The starting design was an antibody Fv modelled against an ATPase from Alphaproteobacteria, with loops from both of its chains gathered around a site made of target loops, helices and a little strand. The effect of each sequence change was judged from a computed model of the complex, so structures and outcomes alike are predictions, not measurements.

Target sequence: MSDTRIEKTIFINSTPENVWLYLTDKEKLGEWFHPTNVNLSAGKDYQLLGDSGDKICWGRVVEAQAPSRLVYTFTHGHLDGVETTVIWELSPVHDGTLLKLTHEGLANDAVSDPLGMLISHDKGWDDHFGRLREKAAS

Starting Fv: VH: EVQLVESGGGLVQPGRSLRLSCAASGFTFSKSSMHWVRQAPGKGLEWVSGINHQNKILGYADSVKGRFTISRDNAKNSLYLQMNSLRAEDTALYYCAKKIKHPGSYGGSGFVWGQGTMVTVSS VL: DIQMTQSPSSVSASVGDRVTITCRATQGIRKFLAWYQQKPGKAPKLLIYAADKLESGVPSRFSGSGSGTDFTLTISSLQPEDFATYYCQQYNDFPRTFGGGTKVEIK

Computed backbone of the complex, before any changes:
Amino acid sequence: MSDTRIEKTIFINSTPENVWLYLTDKEKLGEWFHPTNVNLSAGKDYQLLGDSGDKICWGRVVEAQAPSRLVYTFTHGHLDGVETTVIWELSPVHDGTLLKLTHEGLANDAVSDPLGMLISHDKGWDDHFGRLREKAAS
Amino acid sequence: EVQLVESGGGLVQPGRSLRLSCAASGFTFSKSSMHWVRQAPGKGLEWVSGINHQNKILGYADSVKGRFTISRDNAKNSLYLQMNSLRAEDTALYYCAKKIKHPGSYGGSGFVWGQGTMVTVSS
Amino acid sequence: DIQMTQSPSSVSASVGDRVTITCRATQGIRKFLAWYQQKPGKAPKLLIYAADKLESGVPSRFSGSGSGTDFTLTISSLQPEDFATYYCQQYNDFPRTFGGGTKVEIK
């Protein structure tokens, strides 16, 4: 169970450089994912915010290699700081972007319902990707 | 059956130190998040600090930052609170608390509590 | 830090009365709110988690509702064993924070 992870691959009708802005720019992130308190850059702490400004999750950007690779941690406050890792990889494809998501650590032994964590985040990423494809395509 | 037994409280002068302990049994301590919560006499509840199963400190209440240190020893099934530079306003009943895990709620829930150990800080 | 404002601070009630206690957060906490009962000289006991989920062994006369910032605990028909102090607590953010408590007293 420690190796179980979500993996998703989508195609976006936009350049990797533009998709990168949608993954890292504070205002662009708010259009499809969640508002953040800062732009995402290597070594910086960040917070994801809800509609009323409440802190949903937080983390630290581990890697930011524009425009190809972004890695950050994802900490859940209501789960007593359970930390997961989100990995984004971007590749150019036919004037667009192949975007790969890997989300690790959801099914850890501190979680009483590992399958529920996997299912809910799987559904959550699908919803976010629908918005991302719309917003990032120009 | 979950059991949490706090100890180490007592009467101390301001500026002194105390170390609280919580002995845990009836569950897998090493897989649990553990917390300290205090209640001043006649007052409400205040979360002091927490430490998760991966030994990550979850923070401190502003009123105790820089003076208190939470720790755990999984081999001894024990939670600790080192309290330095004690002040009169630290006078309270200190509870050890274990986070309850519920399926289908992302594992988040409230606490199961011990009986508490009393700390009195007075000249 | 998220402040939790609980009201009323006390209520005098008779056995059989419906009692309603409210809790308001200064920031949204989604549904990550717990309610506790505390009797004199005893540790708090969990009643409600996730705003509206009843803890095992808790009588069905207790119920919770709300999300975001406004939450309610209801005791539909007060029993003699329900005279206690009740606290709400958010677990969306650190530090965890509690409401100031509501003492339910016999009239």

Numbering is sequential along each chain. The target's Asp80 sat among heavy-chain Ser33, His35, Asn52, Leu58 and Lys99 and light-chain Phe94 and Arg96. Light-chain Phe32 and Tyr91 lay against the target's His78, while CDR-H3 reached its Ser112 and Asp113. Each mutant was made from, and compared with, the baseline, meaning the best design up to that point.

The first mutant was heavy-chain Gly104Leu, at a CDR-H3 residue whose backbone hydrogen-bonded to target Asp113. Predicted affinity was essentially unchanged, and the baseline stood. Leucine only grazed Asp113, and heavy-chain Lys99 lost its bond to the target's His78 backbone. New packing between heavy-chain Tyr106 and target Gly116 may have compensated.

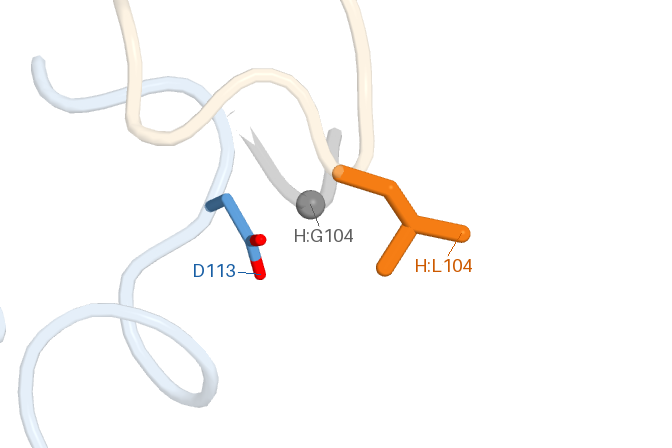
Heavy-chain Gly104Leu beside target Asp113, with the old side chain gray, the new one orange and the target blue. These views use one predicted model apiece and draw its polar contacts as dashes; the text follows the consensus of the predictions, so the two can differ.

Light-chain Tyr91Asn replaced a CDR-L3 ring that rested on target His78. The mutant was far less likely to bind, by the model, and was discarded. No reliable complex emerged, suggesting that a small amide could not supply the broad surface the histidine had leaned on.

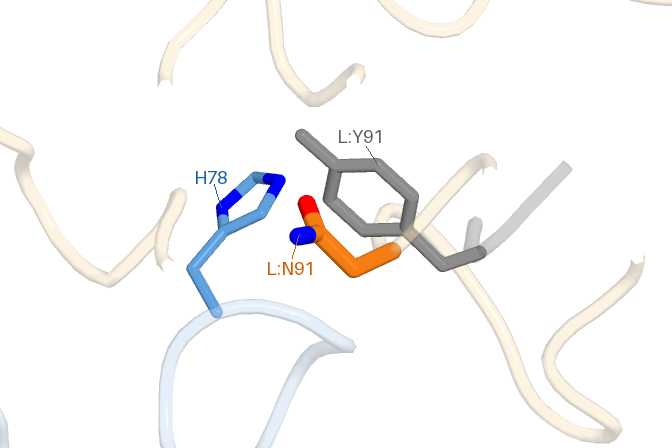
Light-chain Tyr91Asn beside target His78.

Light-chain Arg30Leu altered a CDR-L1 residue that lay against target Ile56 and hydrogen-bonded to its backbone. It came out level in the prediction and was not kept. Leucine made no consistent contact, so the arginine's interactions apparently added little overall.

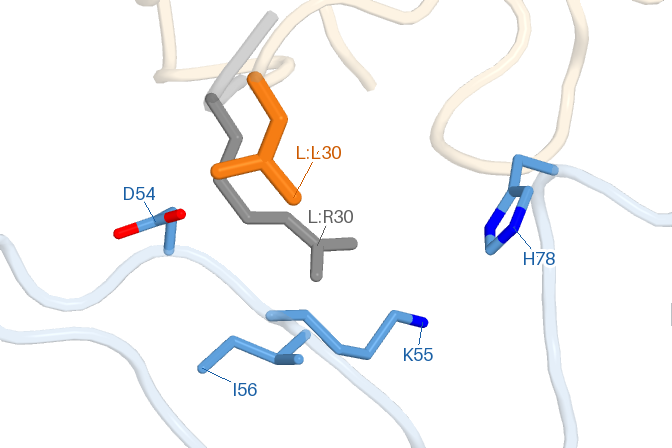
Light-chain Arg30Leu with target Asp54, Lys55, Ile56 and His78.

The next mutant combined heavy-chain Ser105Asn, Tyr106Pro and Ser109Tyr with light-chain Phe32Tyr. On the target, the old Ser105 had brushed His78, Tyr106 had rested on Ser120, Ser109 had touched nothing consistently, and Phe32 had packed against His78. Predicted affinity rose, and this became the baseline.

Heavy-chain Pro106 now lay across target Asp113, Gly116 and Met117, with a backbone hydrogen bond to His78. Heavy-chain Tyr109 packed against target His78 and Asp80 and hydrogen-bonded to the latter, while Asn105 only skimmed the surface. Light-chain Tyr32 kept its predecessor's contact. Heavy-chain His53 picked up target Val82, and Lys99 lost its salt bridge to target Asp80. A closer-fitting CDR-H3 was the likely benefit, though this mutant could not apportion the credit.

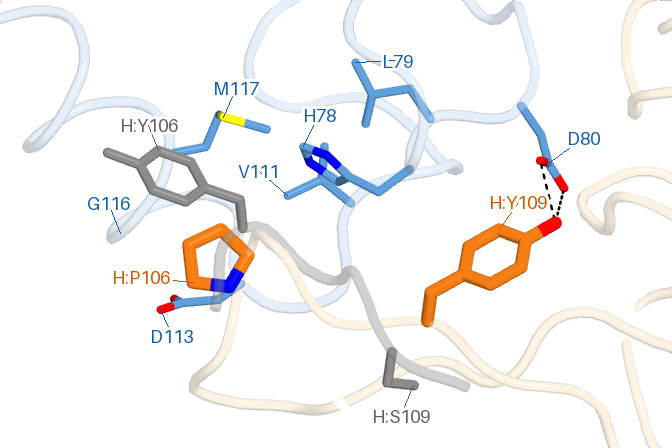
Heavy-chain Tyr106Pro and Ser109Tyr with target His78, Asp80, Asp113, Gly116 and Met117.

Heavy-chain Ser33Tyr, Gly104Arg and Tyr109Met were then tried with light-chain Tyr91Leu. Ser33 and Tyr109 had hydrogen-bonded to target Asp80, Tyr109 and Tyr91 had contacted target His78, and Gly104 had lightly touched target Ser112 and Asp113. The set came out far behind in the prediction and was dropped. It had no dependable placement, plausibly because several central contacts were disturbed at once.

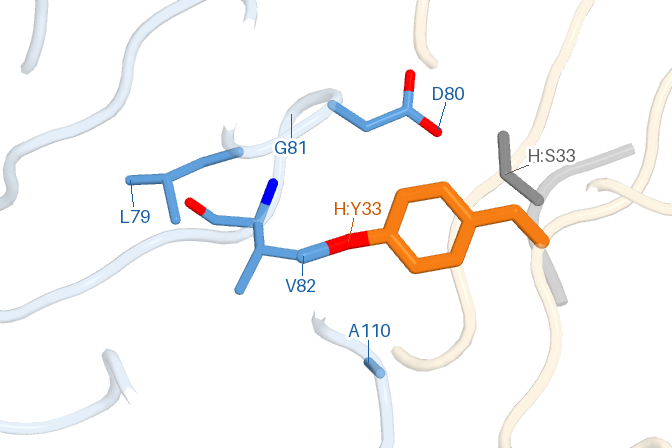
Heavy-chain Ser33Tyr near target Leu79, Asp80, Gly81, Val82 and Ala110.

Heavy-chain Gly104Val changed that lightly touching glycine alone. It was predicted to diminish binding sharply, leaving the baseline in place. The model found no convincing arrangement. Valine branches right beside the backbone, unlike the leucine tolerated in the original loop, and may have prevented the turn CDR-H3 needed.

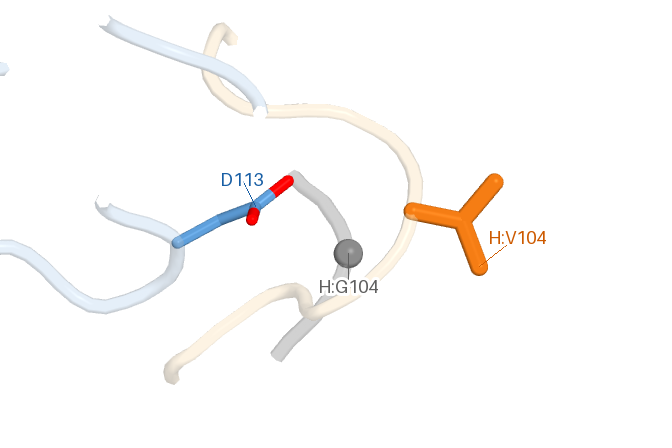
Heavy-chain Gly104Val beside target Asp113.

Light-chain Asn92Asp changed a CDR-L3 residue that hydrogen-bonded to the backbone of target Lys55. Predicted affinity fell, and the asparagine stayed. Aspartate merely skirted target Lys55, Trp58 and Gly77, while heavy-chain Pro106 lost its bond to target His78 and heavy-chain His53 left target Val82. A carboxylate cannot donate a hydrogen bond as an amide can, which probably mattered.

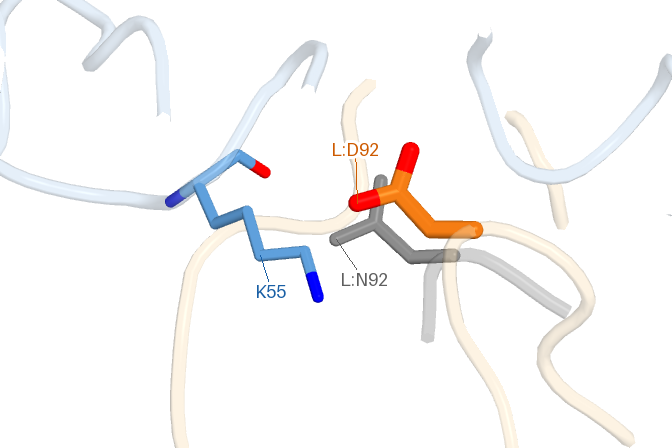
Light-chain Asn92Asp beside target Lys55.

Heavy-chain Gly104Asn returned to the glycine near target Ser112 and Asp113. This mutant came out ahead in the prediction and became the baseline. Asparagine itself hardly touched Asp113, but heavy-chain Lys99, Lys101 and Gly108 gained contacts with target Asp80, Ala110 and Ser112, respectively, as heavy-chain His53 let go of target Val82. Asparagine readily adopts glycine-like turn conformations that valine resists, so it may have helped by shaping the loop.

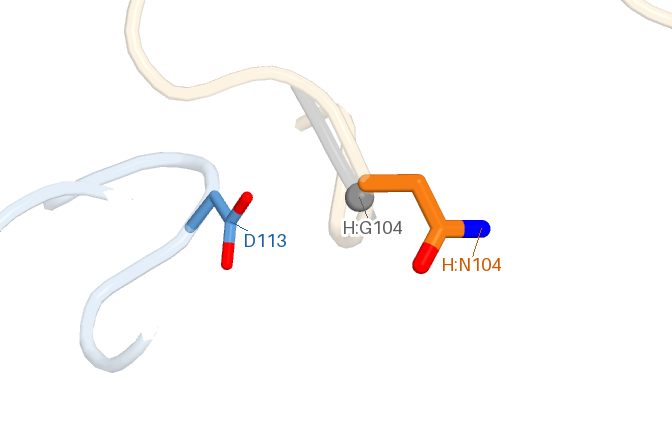
Heavy-chain Gly104Asn beside target Asp113.

Light-chain Tyr32Phe restored the original ring against target His78. Predicted affinity held steady, and tyrosine was retained. Phenylalanine packed there too, implying that the hydroxyl was dispensable and that the earlier joint gain had come mainly from CDR-H3.

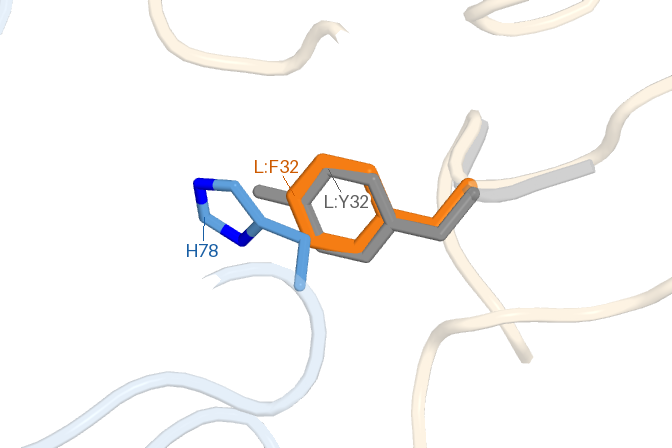
Light-chain Tyr32Phe beside target His78.

Heavy-chain Ser33Glu replaced the CDR-H1 serine that touched and hydrogen-bonded to target Asp80. Predicted affinity decreased steeply, and the substitution was rejected. No credible binding position remained. Glutamate probably crowded the pocket while setting one negative charge against another.

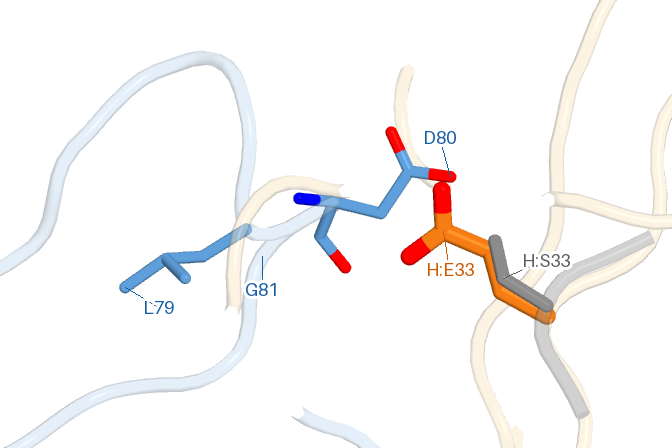
Heavy-chain Ser33Glu near target Leu79, Asp80 and Gly81.

Light-chain Arg30Gln revisited the arginine that packed and hydrogen-bonded at target Ile56. It was predicted to boost binding and was carried into the baseline. Glutamine kept the packing without the hydrogen bond, so the contacts did not explain the gain. Removing a positive charge near target Lys55 might have helped, but leucine had done that without benefit, albeit in an earlier background and without holding Ile56.

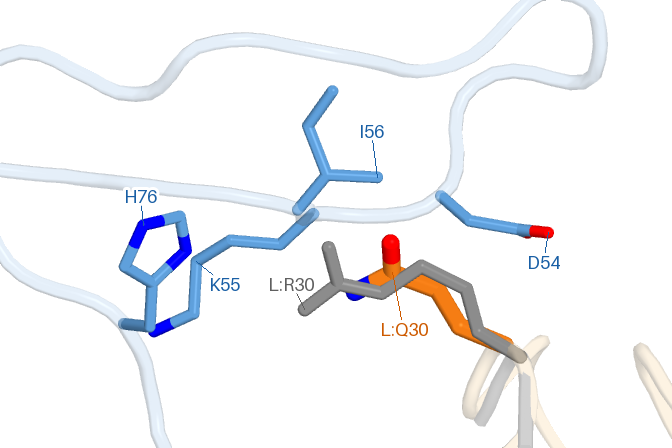
Light-chain Arg30Gln with target Asp54, Lys55, Ile56 and His76.

Heavy-chain Ser33Arg and Tyr109Asn were combined with light-chain Gly28Tyr and Arg96Gln. Ser33 and Tyr109 had hydrogen-bonded to target Asp80, and Gly28 had brushed target Asp54. Arg96 had formed a salt bridge with target Asp80 and a bond to the Gly77 backbone. By the model, the mutant was much less likely to bind, and it was set aside. Its placement was unresolved, probably because three partners of Asp80 changed together.

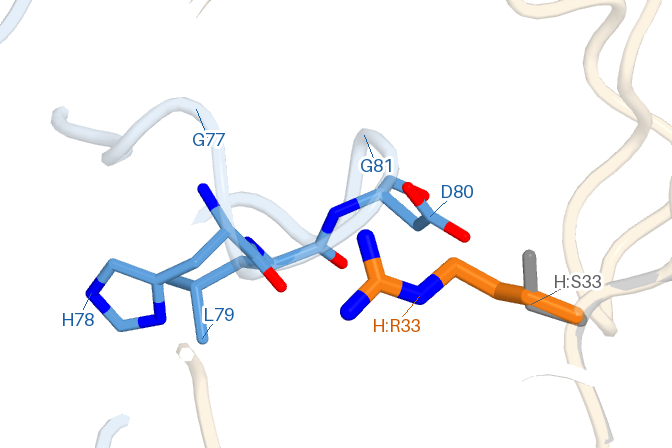
Heavy-chain Ser33Arg near target Gly77, His78, Leu79, Asp80 and Gly81.

Heavy-chain Pro106Tyr put the original residue back where proline had engaged target His78, Asp113, Gly116 and Met117. Predicted affinity decreased, so proline remained. Tyrosine found no lasting contact, suggesting that the compact, rigid proline suited this surface and helped hold the loop against it.

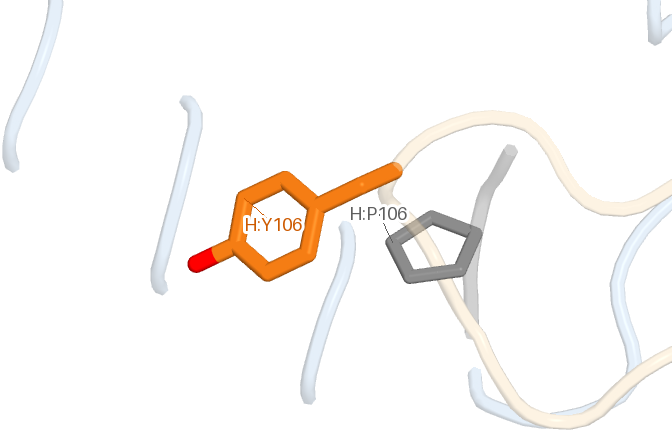
Heavy-chain Pro106Tyr, with no target residues drawn.

Heavy-chain Leu58Arg changed a CDR-H2 side chain that packed against target Asp80. Predicted affinity fell heavily, and leucine was kept. The model could not settle on a complex. Although an opposite charge might seem attractive, Asp80 already had light-chain Arg96 and heavy-chain Lys99 nearby, and probably needed a nonpolar wall here.

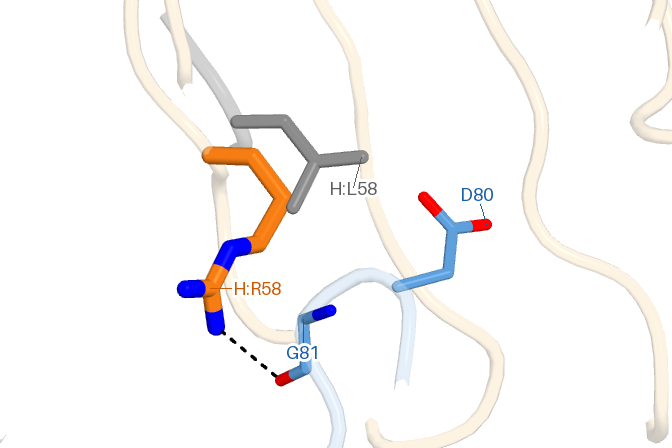
Heavy-chain Leu58Arg with target Asp80 and Gly81.

Another mutant joined heavy-chain Asn105His and Gly108Gln to light-chain Tyr91Gln and Asp93Tyr. In the baseline, Asn105 and Gly108 made backbone hydrogen bonds to target Asp113 and Ser112, respectively. Tyr91 rested on target His78, and Asp93 formed a salt bridge with target Lys55. The combination came out well behind in the prediction and was not adopted. No trustworthy structure resulted. Losing Tyr91 was a plausible cause, given the asparagine result there, but it was not isolated.

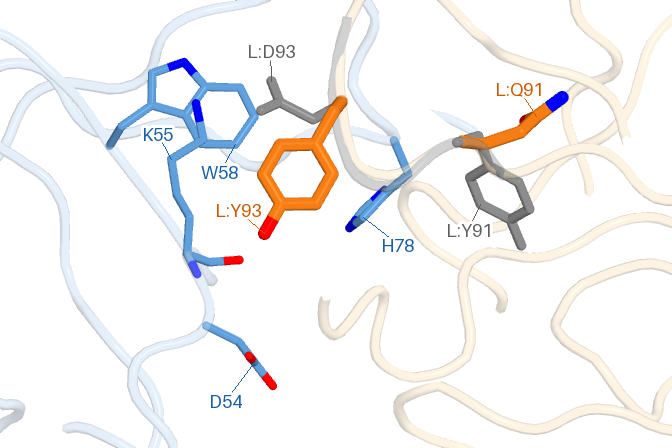
Light-chain Asp93Tyr and Tyr91Gln with target Asp54, Lys55, Trp58 and His78.

Heavy-chain Tyr109Phe removed only the hydroxyl from the residue spanning target His78 and Asp80. This was predicted to diminish binding, and tyrosine stayed. Phenylalanine still packed against Asp80 but lost both the hydrogen bond and the His78 contact. The hydroxyl probably served to position the ring as well as to bond the carboxylate.

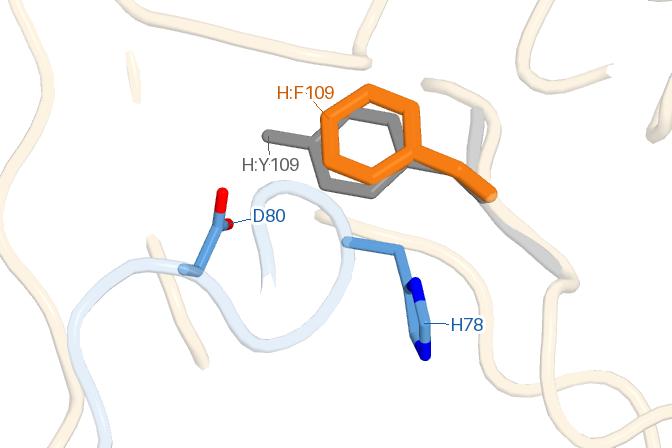
Heavy-chain Tyr109Phe with target His78 and Asp80.

Heavy-chain Gly107Arg and Tyr109Gly were tested with light-chain Gly28Ala and Asp93Gly. The heavy-chain glycine had grazed target His78, and the light-chain one target Asp54. Tyr109 had bridged target His78 and Asp80, and Asp93 had paired with target Lys55. Predicted affinity fell a long way, and the baseline was unchanged.

Neither new heavy-chain residue held the target, and the light-chain pair made only glancing contacts. Heavy-chain His35 lost its bond to target Asp80, and heavy-chain Pro106 lost target His78 and Gly116. New heavy-chain contacts at target Asp109 and Gly81 evidently did not make up for a loosened center, though no single substitution could be blamed.

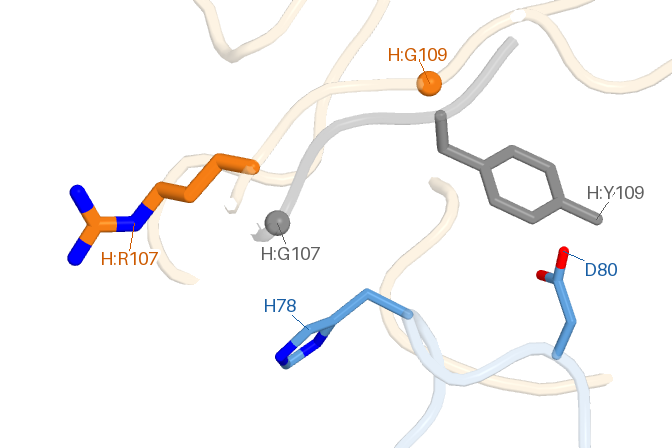
Heavy-chain Tyr109Gly and Gly107Arg with target His78 and Asp80.

The best design overall was the baseline established by light-chain Arg30Gln. It also carried light-chain Phe32Tyr and heavy-chain Gly104Asn, Ser105Asn, Tyr106Pro and Ser109Tyr. Its predicted affinity was far above that of the start, and its interface was modelled with confidence.

Final Fv: VH: EVQLVESGGGLVQPGRSLRLSCAASGFTFSKSSMHWVRQAPGKGLEWVSGINHQNKILGYADSVKGRFTISRDNAKNSLYLQMNSLRAEDTALYYCAKKIKHPNNPGGYGFVWGQGTMVTVSS VL: DIQMTQSPSSVSASVGDRVTITCRATQGIQKYLAWYQQKPGKAPKLLIYAADKLESGVPSRFSGSGSGTDFTLTISSLQPEDFATYYCQQYNDFPRTFGGGTKVEIK

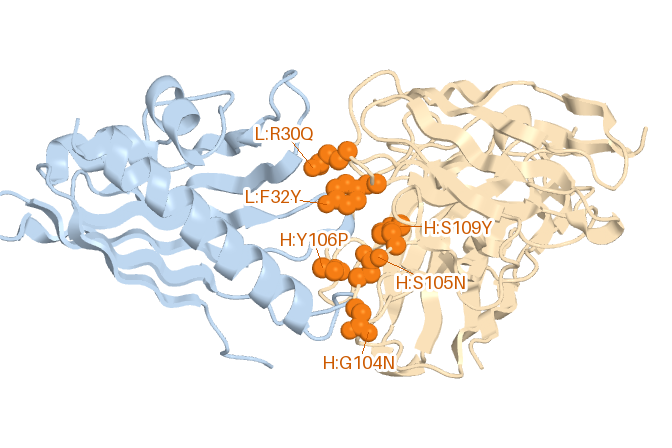
The final complex, with the target pale blue, the Fv pale orange and side chains that differ from the start as orange spheres.

The predictions favored a binder built around the target's Asp80 and His78. Asp80 was best served by hydrogen-bond donors at heavy-chain Ser33, His35 and Tyr109, a salt bridge from light-chain Arg96, and nonpolar walls from heavy-chain Leu58 and light-chain Phe94. His78 favored aromatic rings: tyrosine at light-chain 91 and heavy-chain 109, and either tyrosine or phenylalanine at light-chain 32. The target's stretch from Ser112 to Met117 suited CDR-H3 backbone contacts, with asparagine at heavy-chain 104 and proline at 106. At the edge, target Lys55 and Ile56 favored neutral amides at light-chain 92 and 30.

The predictions argued against an acid at heavy-chain 33 or light-chain 92, arginine at heavy-chain 58, valine at heavy-chain 104, and loss of the light-chain Tyr91 ring or the heavy-chain Tyr109 hydroxyl. Bulky replacements for heavy-chain Ser33 also looked risky, although tyrosine and arginine were only tried alongside other substitutions.